# Mutating a minibinder against a DUF3800 domain-containing protein

The surface covered by the binder combined strands, helices and loops of the target, a DUF3800 domain-containing protein from *Frondihabitans* sp. PAMC 28766. The strands supplied many of its aliphatic side chains, while the helices and loops added histidines, a glutamine and charges of both signs.

Target sequence: MPKRRVFIDETKAREYLLVAAIIPSHGTDRARQAMRTLLLRGQPRVHMKKESDSRRRKVLSVIAEIQPLVVIYRAGAPHRTDLIRREKCLRAIARDLLADGETHLFIETDETLIRRDRQCLVDALHGAAPTATYEHRTAAAEPLLSIPDAVAWAWARGGDWRRRIEGVVHTAVDV

Starting minibinder, 79 residues: RRRRRRRVDRLFRQFRKRRRKIARILRRFLRRRRRRRRRSSDDDGDDDDDDRSSNRPRPFSQAFKEMDQFYEKLEKMEQ

The two are predicted to dock like this:
């Protein structure tokens, strides 16, 4: 079993961010249960863009109690496209978070990017972390993927929203 | 109940303090790495010797360790 799990999601609303939420493997069951308590009957996932502000505040409060370790990867104007921005952020994640081979990565599924993501991670990890693993999942299938979604939303919005989760954000990395 | 809540609050404060310290170290490391990528070698002549494994992110290893310790302590308080 890997020592930790990393859950990533991107946002492009204000600036390009790829947000990584890190949780020790032995803490994921409790964290997953906490995120499940936020689901309304019939709701497949928590998605901050579609929540009311009251629900958003509750979601962020639960995340603050979980205390994931969050690293925000930021890619700016020097990169020509969002695909390049994603690639640079994924390479940084691989180097920074996966290099010890004790991490399993969960990527929010984008069907158009699965092959590209795999190629990027294989290239970035070439020989360096043969035991590091990754998989694409939806937030409906893996509720912990709602954590980077919520952090990305709150961080990009700024103000009080950012203040509610800045305690879990370890750093922002410019790629 | 009040005693347990105060212990949890103290744990969160200690964890956040340690996290901030590690983040400062990490930001210094990332600034050095960014400078090396921006130019060839001349800027590195005076203070990179303390960072012999400069391509390895030591502050992430420390952050992971502190996170593991936090989760272990929190789980014990909730048993």
């Amino acid at each position: 079993m890997p020592k930790r799990r990393v859950f990533i999601d991107e946002t492009k609303a204000r600036e390009y961010l790829l947000v990584a939420a890190i949780i020790p493997s032995h803490g994921t069951d409790r964290a997953r249960q906490a995120m499940r308590t936020l689901l309304l009957r019939g709701q497949p996932r928590v998605h901050m863009k579609k929540e009311s502000d009251s629900r958003r505040r509750k979601v962020l409060s639960v995340i603050a109690e979980i205390q994931p370790l969050v690293v925000i990867y930021r890619a700016g104007a020097p990169h020509r496209t969002d695909l390049i921005r994603r690639e640079k952020c994924l390479r940084a994640i691989a180097r920074d978070l996966l290099a010890d081979g004790e991490t399993h990565l969960f990527i929010e599924t984008d069907e158009t990017l699965i092959r590209r993501d795999r190629q990027c991670l294989v290239d970035a990890l070439h020989g360096a972390a043969p035991t590091a693993t990754y998989e694409h999942r939806t937030a409906a299938a893996e509720p912990l993927l709602s954590i980077p979604d919520a952090v990305a939303w709150a961080w990009a919005r700024g103000g009080d929203w950012r203040r509610r989760i800045e305690g879990v954000v370890h750093t922002a990395v410019d790629v | 109940r009040r005693r347990r809540r105060r212990r949890v609050d103290r744990l969160f404060r200690q964890f956040r303090k340690r996290r901030r310290k590690i983040a400062r170290i990490l930001r210094r490391f990332l600034r050095r790495r960014r400078r090396r990528r921006r130019r060839s070698s001349d800027d590195d002549g005076d203070d990179d010797d303390d960072d012999r494994s400069s391509n390895r992110p030591r502050p992430f290893s420390q952050a992971f360790k502190e996170m593991d310790q936090f989760y272990e302590k929190l789980e014990k308080m909730e048993q």

All structures and outcomes here were computed, and no affinity was measured. A script chose the mutations, and each candidate was built on and compared with the current lead, the best design up to that point.

## Candidate 1: A23G and R27M

One would expect the A23G, R27M variant to bind the target more weakly than the starting design. In the binder's first helix, Ala23 had rested against target His170, whereas glycine only grazed His170 and Thr171. Binder position 27 made marginal contact with target Thr171 as either arginine or methionine, and binder Phe60 lost its packing on target Val71. Glycine removes a methyl group and tends to loosen helices, a plausible cause, although the mutations were not tested separately. Neither was kept.

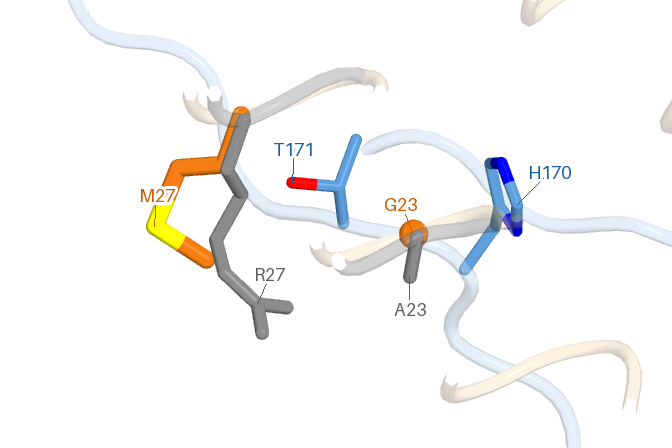
A23G and R27M, with old side chains in gray, new ones in orange, and target His170 and Thr171 in blue. These views use one predicted model apiece and draw its polar contacts as dashes; some don't hold up in repeat predictions, and the text doesn't count them.

## Candidate 2: R19Y

For R19Y, the computed verdict was a large loss. Binder Arg19, in the first helix, had hydrogen-bonded to the backbone of target Pro68, Gly167 and Val168 while lying against Leu69, Val168 and His170. The tyrosine variant could not be placed reliably on the target, so its contacts were unknown. A rigid ring may not fit where a flexible chain did. Arginine stayed.

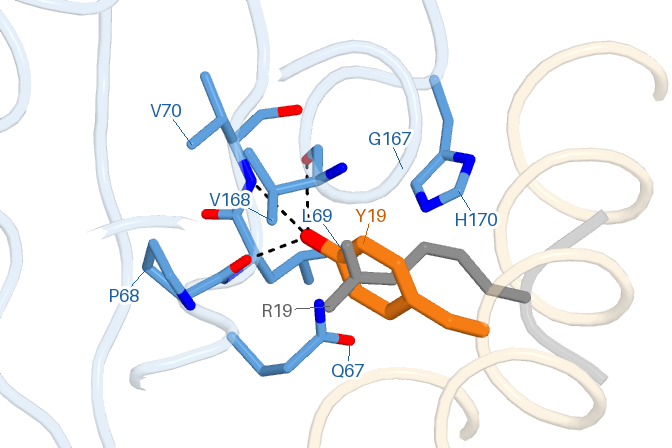
R19Y among target residues including Pro68, Leu69, Gly167, Val168 and His170.

## Candidate 3: R34K

With R34K, predicted engagement with the target remained about steady. Arg34 of the binder's first helix had formed a salt bridge with target Asp174, which lysine scarcely reached despite having the same charge. That bridge apparently contributed little, and the current lead was unchanged.

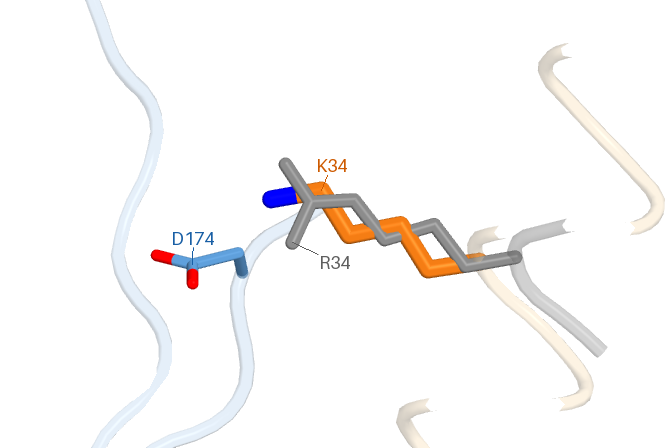
R34K beside target Asp174.

## Candidate 4: F70N

For F70N, we would expect binding far weaker than the current lead's. Phe70, in the binder's third helix, had packed against target Gln67, and the smaller asparagine hardly met it. The binder shifted: its Phe12 left target Glu65 and Gln67 for Lys58 and Val62, and its Phe15 left target Gln67 for Ala34. Even a polar residue such as glutamine offers a surface for a ring, and this packing may have held the binder in register. The mutation was dropped.

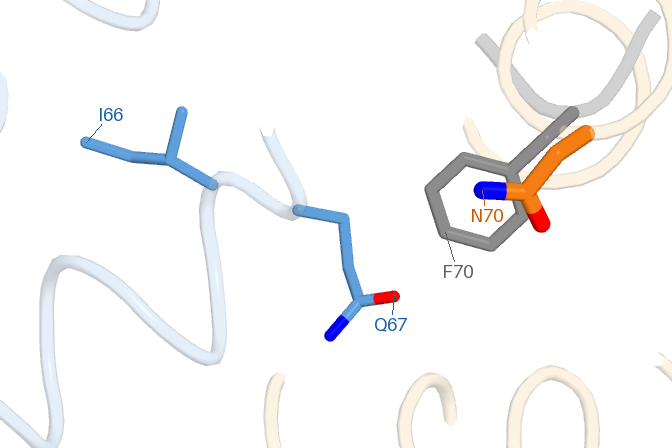
F70N with target Ile66 and Gln67.

## Candidate 5: K76E

K76E was modelled as a roughly affinity-neutral mutation. Neither residue at this third-helix position made a lasting contact with the target, which probably explains why charge reversal was tolerated. Binder Leu30 lost its packing on target Val173 without evident cost. The current lead stood.

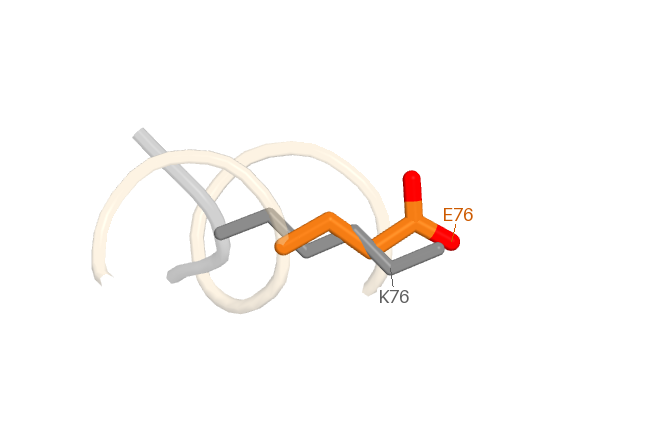
K76E, with no target residue near enough to draw.

## Candidate 6: E75K

One would expect the E75K variant to bind about as tightly as the current lead. Binder Glu75, also in the third helix, had hydrogen-bonded to target His26, while lysine found no stable partner. Binder Leu30 again parted from target Val173. The hydrogen bond seemed dispensable, but the mutation offered no gain and was not adopted.

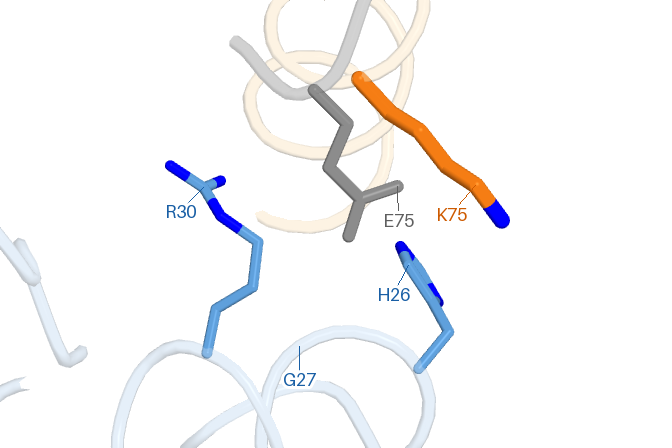
E75K near target His26, Gly27 and Arg30.

## Candidate 7: L26V and E72W

L26V and E72W were assessed together, and the predicted verdict was a gain. In the binder's first helix, Leu26 had packed on target Thr171, whereas valine lay against His170. In its third helix, Glu72 had only brushed target His26, whereas tryptophan both packed against it and formed a hydrogen bond. An indole suits histidine in offering a broad ring face and a hydrogen-bond donor.

Binder Arg27 also gained a hydrogen bond to the target's His170 backbone and packing on Thr171, and binder Arg58 settled against target Ala99. Binder Arg19 lost its bond to target Gly167, and binder Leu30 its packing on target Val173. Either mutation, or both, could have produced the gain. The pair was carried forward in the new lead.

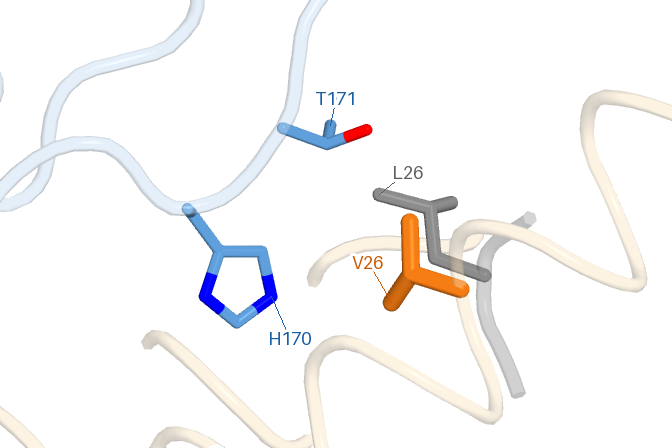
L26V with target His170 and Thr171.

## Candidate 8: F64W

With F64W, predicted engagement faded sharply. Phe64, in the binder's third helix, had nestled among target Arg4, Ile22, Leu69 and Leu97, a mostly hydrophobic patch. Tryptophan yielded no dependable model of the complex, suggesting that the patch had little room for a larger ring. Phenylalanine was retained.

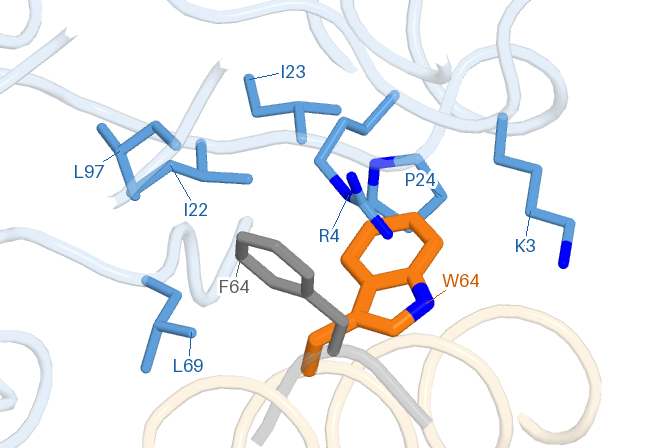
F64W among target residues including Arg4, Ile22, Leu69 and Leu97.

## Candidate 9: L30S and D49W

For L30S with D49W, expected binding was far weaker than the current lead's. Binder Leu30 had only skimmed target Thr171 and Val173, and serine made no consistent contact. Position 49, in the binder's second helix, had no steady partner before or after. Elsewhere, binder Ala23 lost its packing on target His170, and binder Arg27 its hold on target His170 and Thr171. The mutated residues' own contacts did not explain so large a loss, which may have been indirect. Both mutations were discarded.

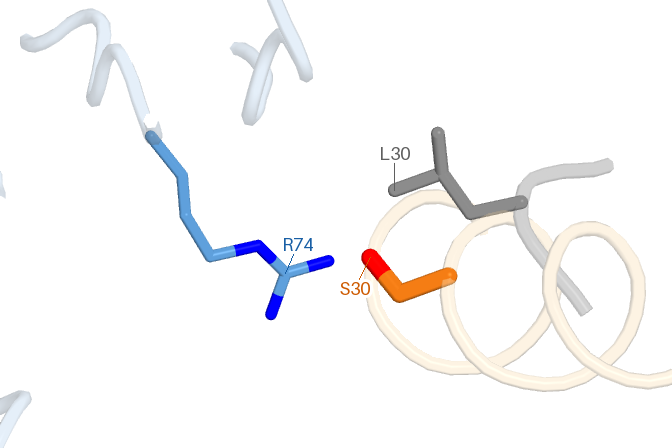
L30S near target Arg74, with the old binder overlaid on the new pose.

## Candidate 10: I22S

I22S was predicted to reduce affinity greatly. The binder's Ile22, in the first helix, had leaned on target His170, while serine made only glancing contact with Val169 and His170. Binder Ala23 and Arg27 again lost their contacts with target His170 and Thr171. New interactions, including a salt bridge from binder Arg27 to target Glu166, did not compensate. Nonpolar bulk here probably helped seat the helix, and isoleucine stayed.

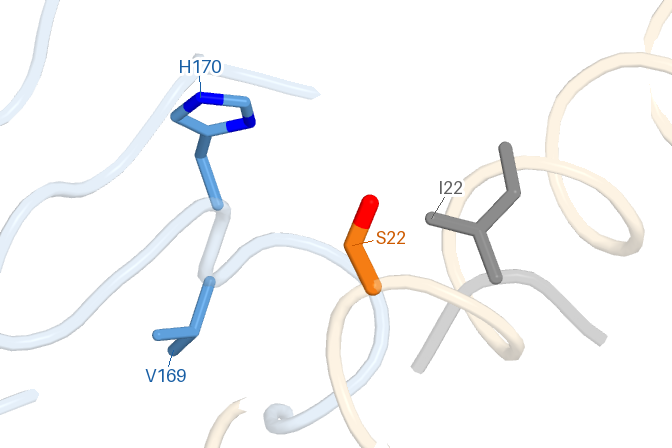
I22S with target Val169 and His170, the old binder superimposed on the new pose.

## Candidate 11: F64V and F70L

One would expect the F64V, F70L variant to bind far more weakly than the current lead. Binder Val64 still met target Arg4 but no longer packed on Ile22, Leu69 or Leu97, while binder Leu70 kept contact with target Gln67. The binder moved, and its Phe12 and Phe15 came away from target Gln67. Together with F64W, this suggested a narrow size preference at position 64, although F70L may have shared the blame. Neither mutation was kept.

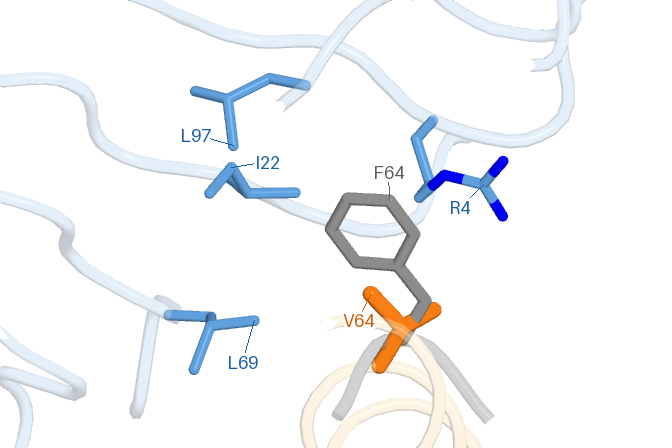
F64V with target Arg4, Ile22, Leu69 and Leu97.

## Candidate 12: A23V

For A23V, the computed verdict was neutral. Valine packed on target His170 as alanine had. Binder Arg27 gained a hydrogen bond to target Thr171, and binder Arg19 traded a backbone bond with target Pro68 for one with Gly167, while some packing on target Gln67 and Leu69 disappeared. These exchanges may have cancelled out. The current lead kept alanine.

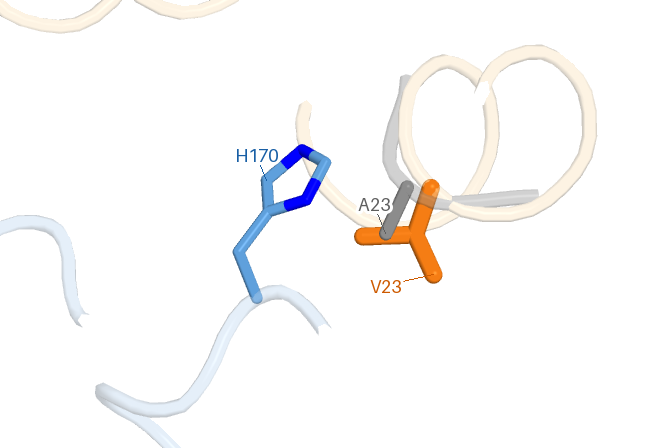
A23V beside target His170.

## Candidate 13: D49E

The D49E variant's modelled engagement held about level. Lengthening the acidic side chain preserved its charge, and neither version touched the target consistently. The mutation was not carried forward.

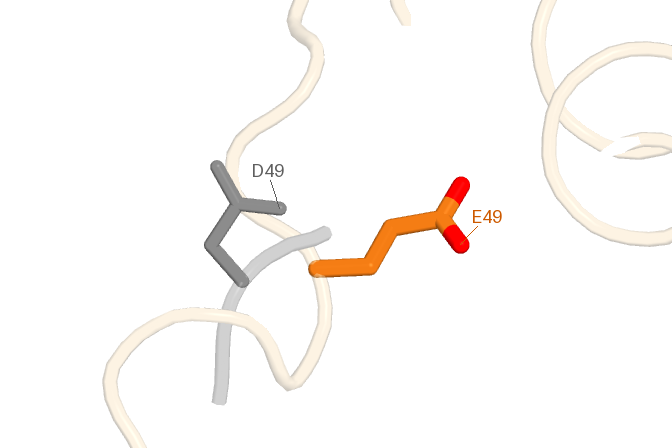
D49E, with the old binder overlaid on the new pose and no target residue close enough to show.

## Candidate 14: P59Y

For P59Y, we would expect much weaker binding than the current lead's. Binder Pro59, in the loop before the third helix, had lightly touched target Asp96, and tyrosine made no lasting contact. The salt bridge from binder Arg33 to target Asp96 vanished, as did the packing of binder Arg58 and Phe60 on target Ala99 and Thr171, respectively. Proline restricts the backbone, so it may have served to position its neighbours. It was retained.

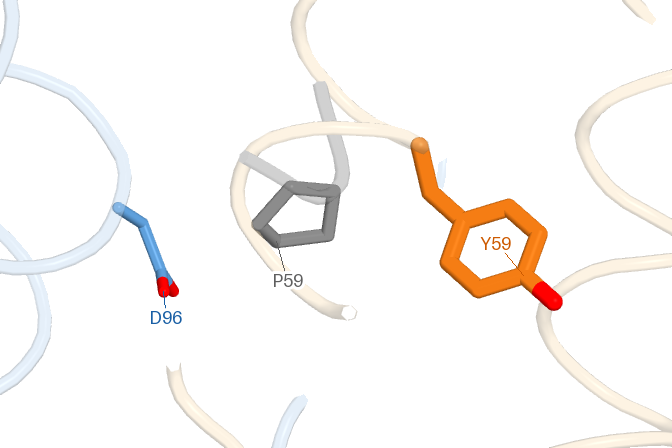
P59Y near target Asp96.

## Candidate 15: R34H

R34H was computed to be essentially affinity-neutral. Binder Arg34 had packed against target Asp174 and formed a salt bridge with it, whereas histidine barely reached it. As with lysine, little seemed to depend on the bridge, perhaps because water competes well for such charges. The current lead was unchanged.

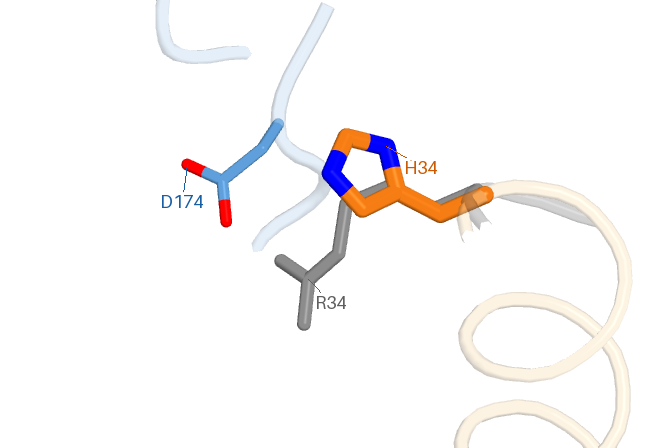
R34H beside target Asp174.

## Candidate 16: R19N

One would expect the R19N variant to bind more tightly than the current lead. In that lead, binder Arg19 had hydrogen-bonded to the side chain of target Gln67 and the backbone of Gln67 and Pro68, and had packed on Leu69. Asparagine gave these up and lay against target His170.

Binder Arg16 now hydrogen-bonded to target Gln67, binder Leu30 regained target Val173, and binder Ala63 moved from target Leu69 to His170. Binder Ile22 and Phe64 lost packing on target His170 and Leu69, respectively. A compact polar residue may have let the helices settle in a way that the larger arginine and tyrosine did not. This candidate became the current lead.

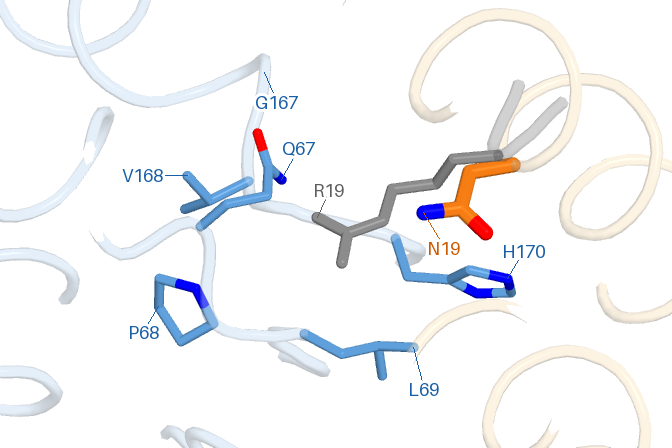
R19N among target Gln67, Pro68, Leu69, Gly167, Val168 and His170.

## Candidate 17: M67W and E75N

For M67W with E75N, the predicted verdict was a heavy loss. Binder Met67, in the third helix, had lain across target Ile22, Ile23, Pro24 and Leu69, while binder Glu75 only grazed target His26 and Arg30. No reliable arrangement emerged for the variant. Since position 75 had earlier tolerated lysine, replacing flexible methionine with a bulky ring was the likelier cause, though it was not isolated. Both mutations were rejected.

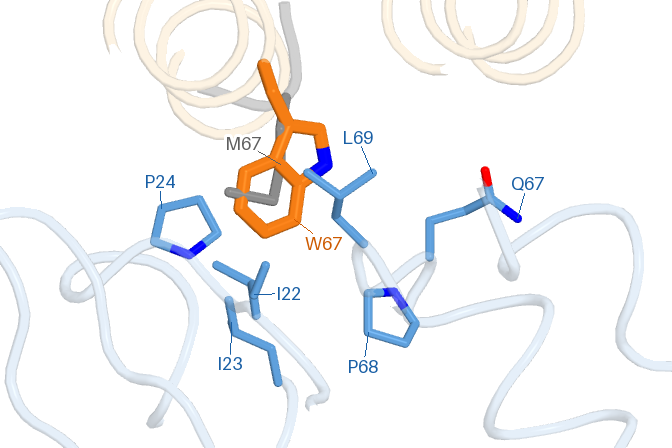
M67W among target residues including Ile22, Ile23, Pro24 and Leu69.

## Candidate 18: F12Q and N19Y

With F12Q and N19Y, modelled engagement fell steeply. In the binder's first helix, Phe12 had covered target Glu65 and Gln67, and Asn19 had met target His170. The binder slid to a different pose, with its Gln12 just brushing target Thr37 and Leu39 and its Tyr19 against target Arg30 and Ala34. Binder Phe15 and Arg16 both lost target Gln67. The result echoed R19Y, although removing the Phe12 ring may also have contributed. Neither mutation was adopted.

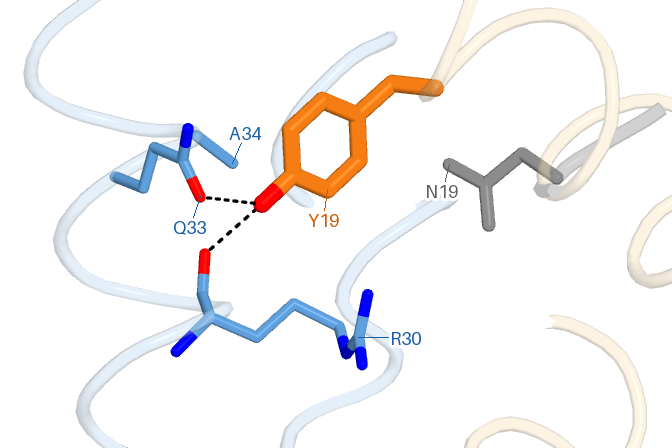
N19Y with target Arg30, Gln33 and Ala34, the old binder superimposed on the new pose.

## The final design

The best design overall was candidate 16, carrying R19N, L26V and E72W. It was predicted to bind far better than the starting design, and its interface was modelled with confidence.

Final sequence: RRRRRRRVDRLFRQFRKRNRKIARIVRRFLRRRRRRRRRSSDDDGDDDDDDRSSNRPRPFSQAFKEMDQFYWKLEKMEQ

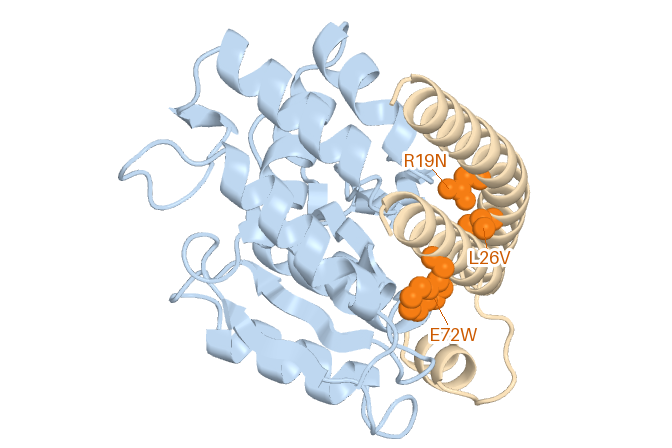
The final complex, with the target in pale blue, the binder in pale orange and the side chains from R19N, L26V and E72W as orange spheres.

## What this target wants from a binder

The predictions favored closely fitted nonpolar side chains on the binder's third helix: Phe64 and Met67 on the hydrophobic patch around target Ile22, and Phe70 against target Gln67. Binder Phe60 and Tyr71 also made broad contacts but were never varied.

In the first helix, they favored compact residues facing target His170, namely Asn19, Val26 and alanine or valine at 23, with nonpolar Ile22 alongside. Binder Trp72 was favored against target His26, although its benefit could not be separated from Val26's. In the binder's loop, proline was preferred to tyrosine at 59.

The predictions argued against tyrosine at binder position 19, tryptophan at 64, and small polar residues at 22 or 70. Paired mutations cast less certain doubt on binder Gln12, Gly23, Ser30, Trp49, Val64 and Trp67. The substitutions tried alone at binder positions 34, 49, 75 and 76 made little difference, so predicted binding appeared to depend more on side-chain fit and helix placement than on those charges.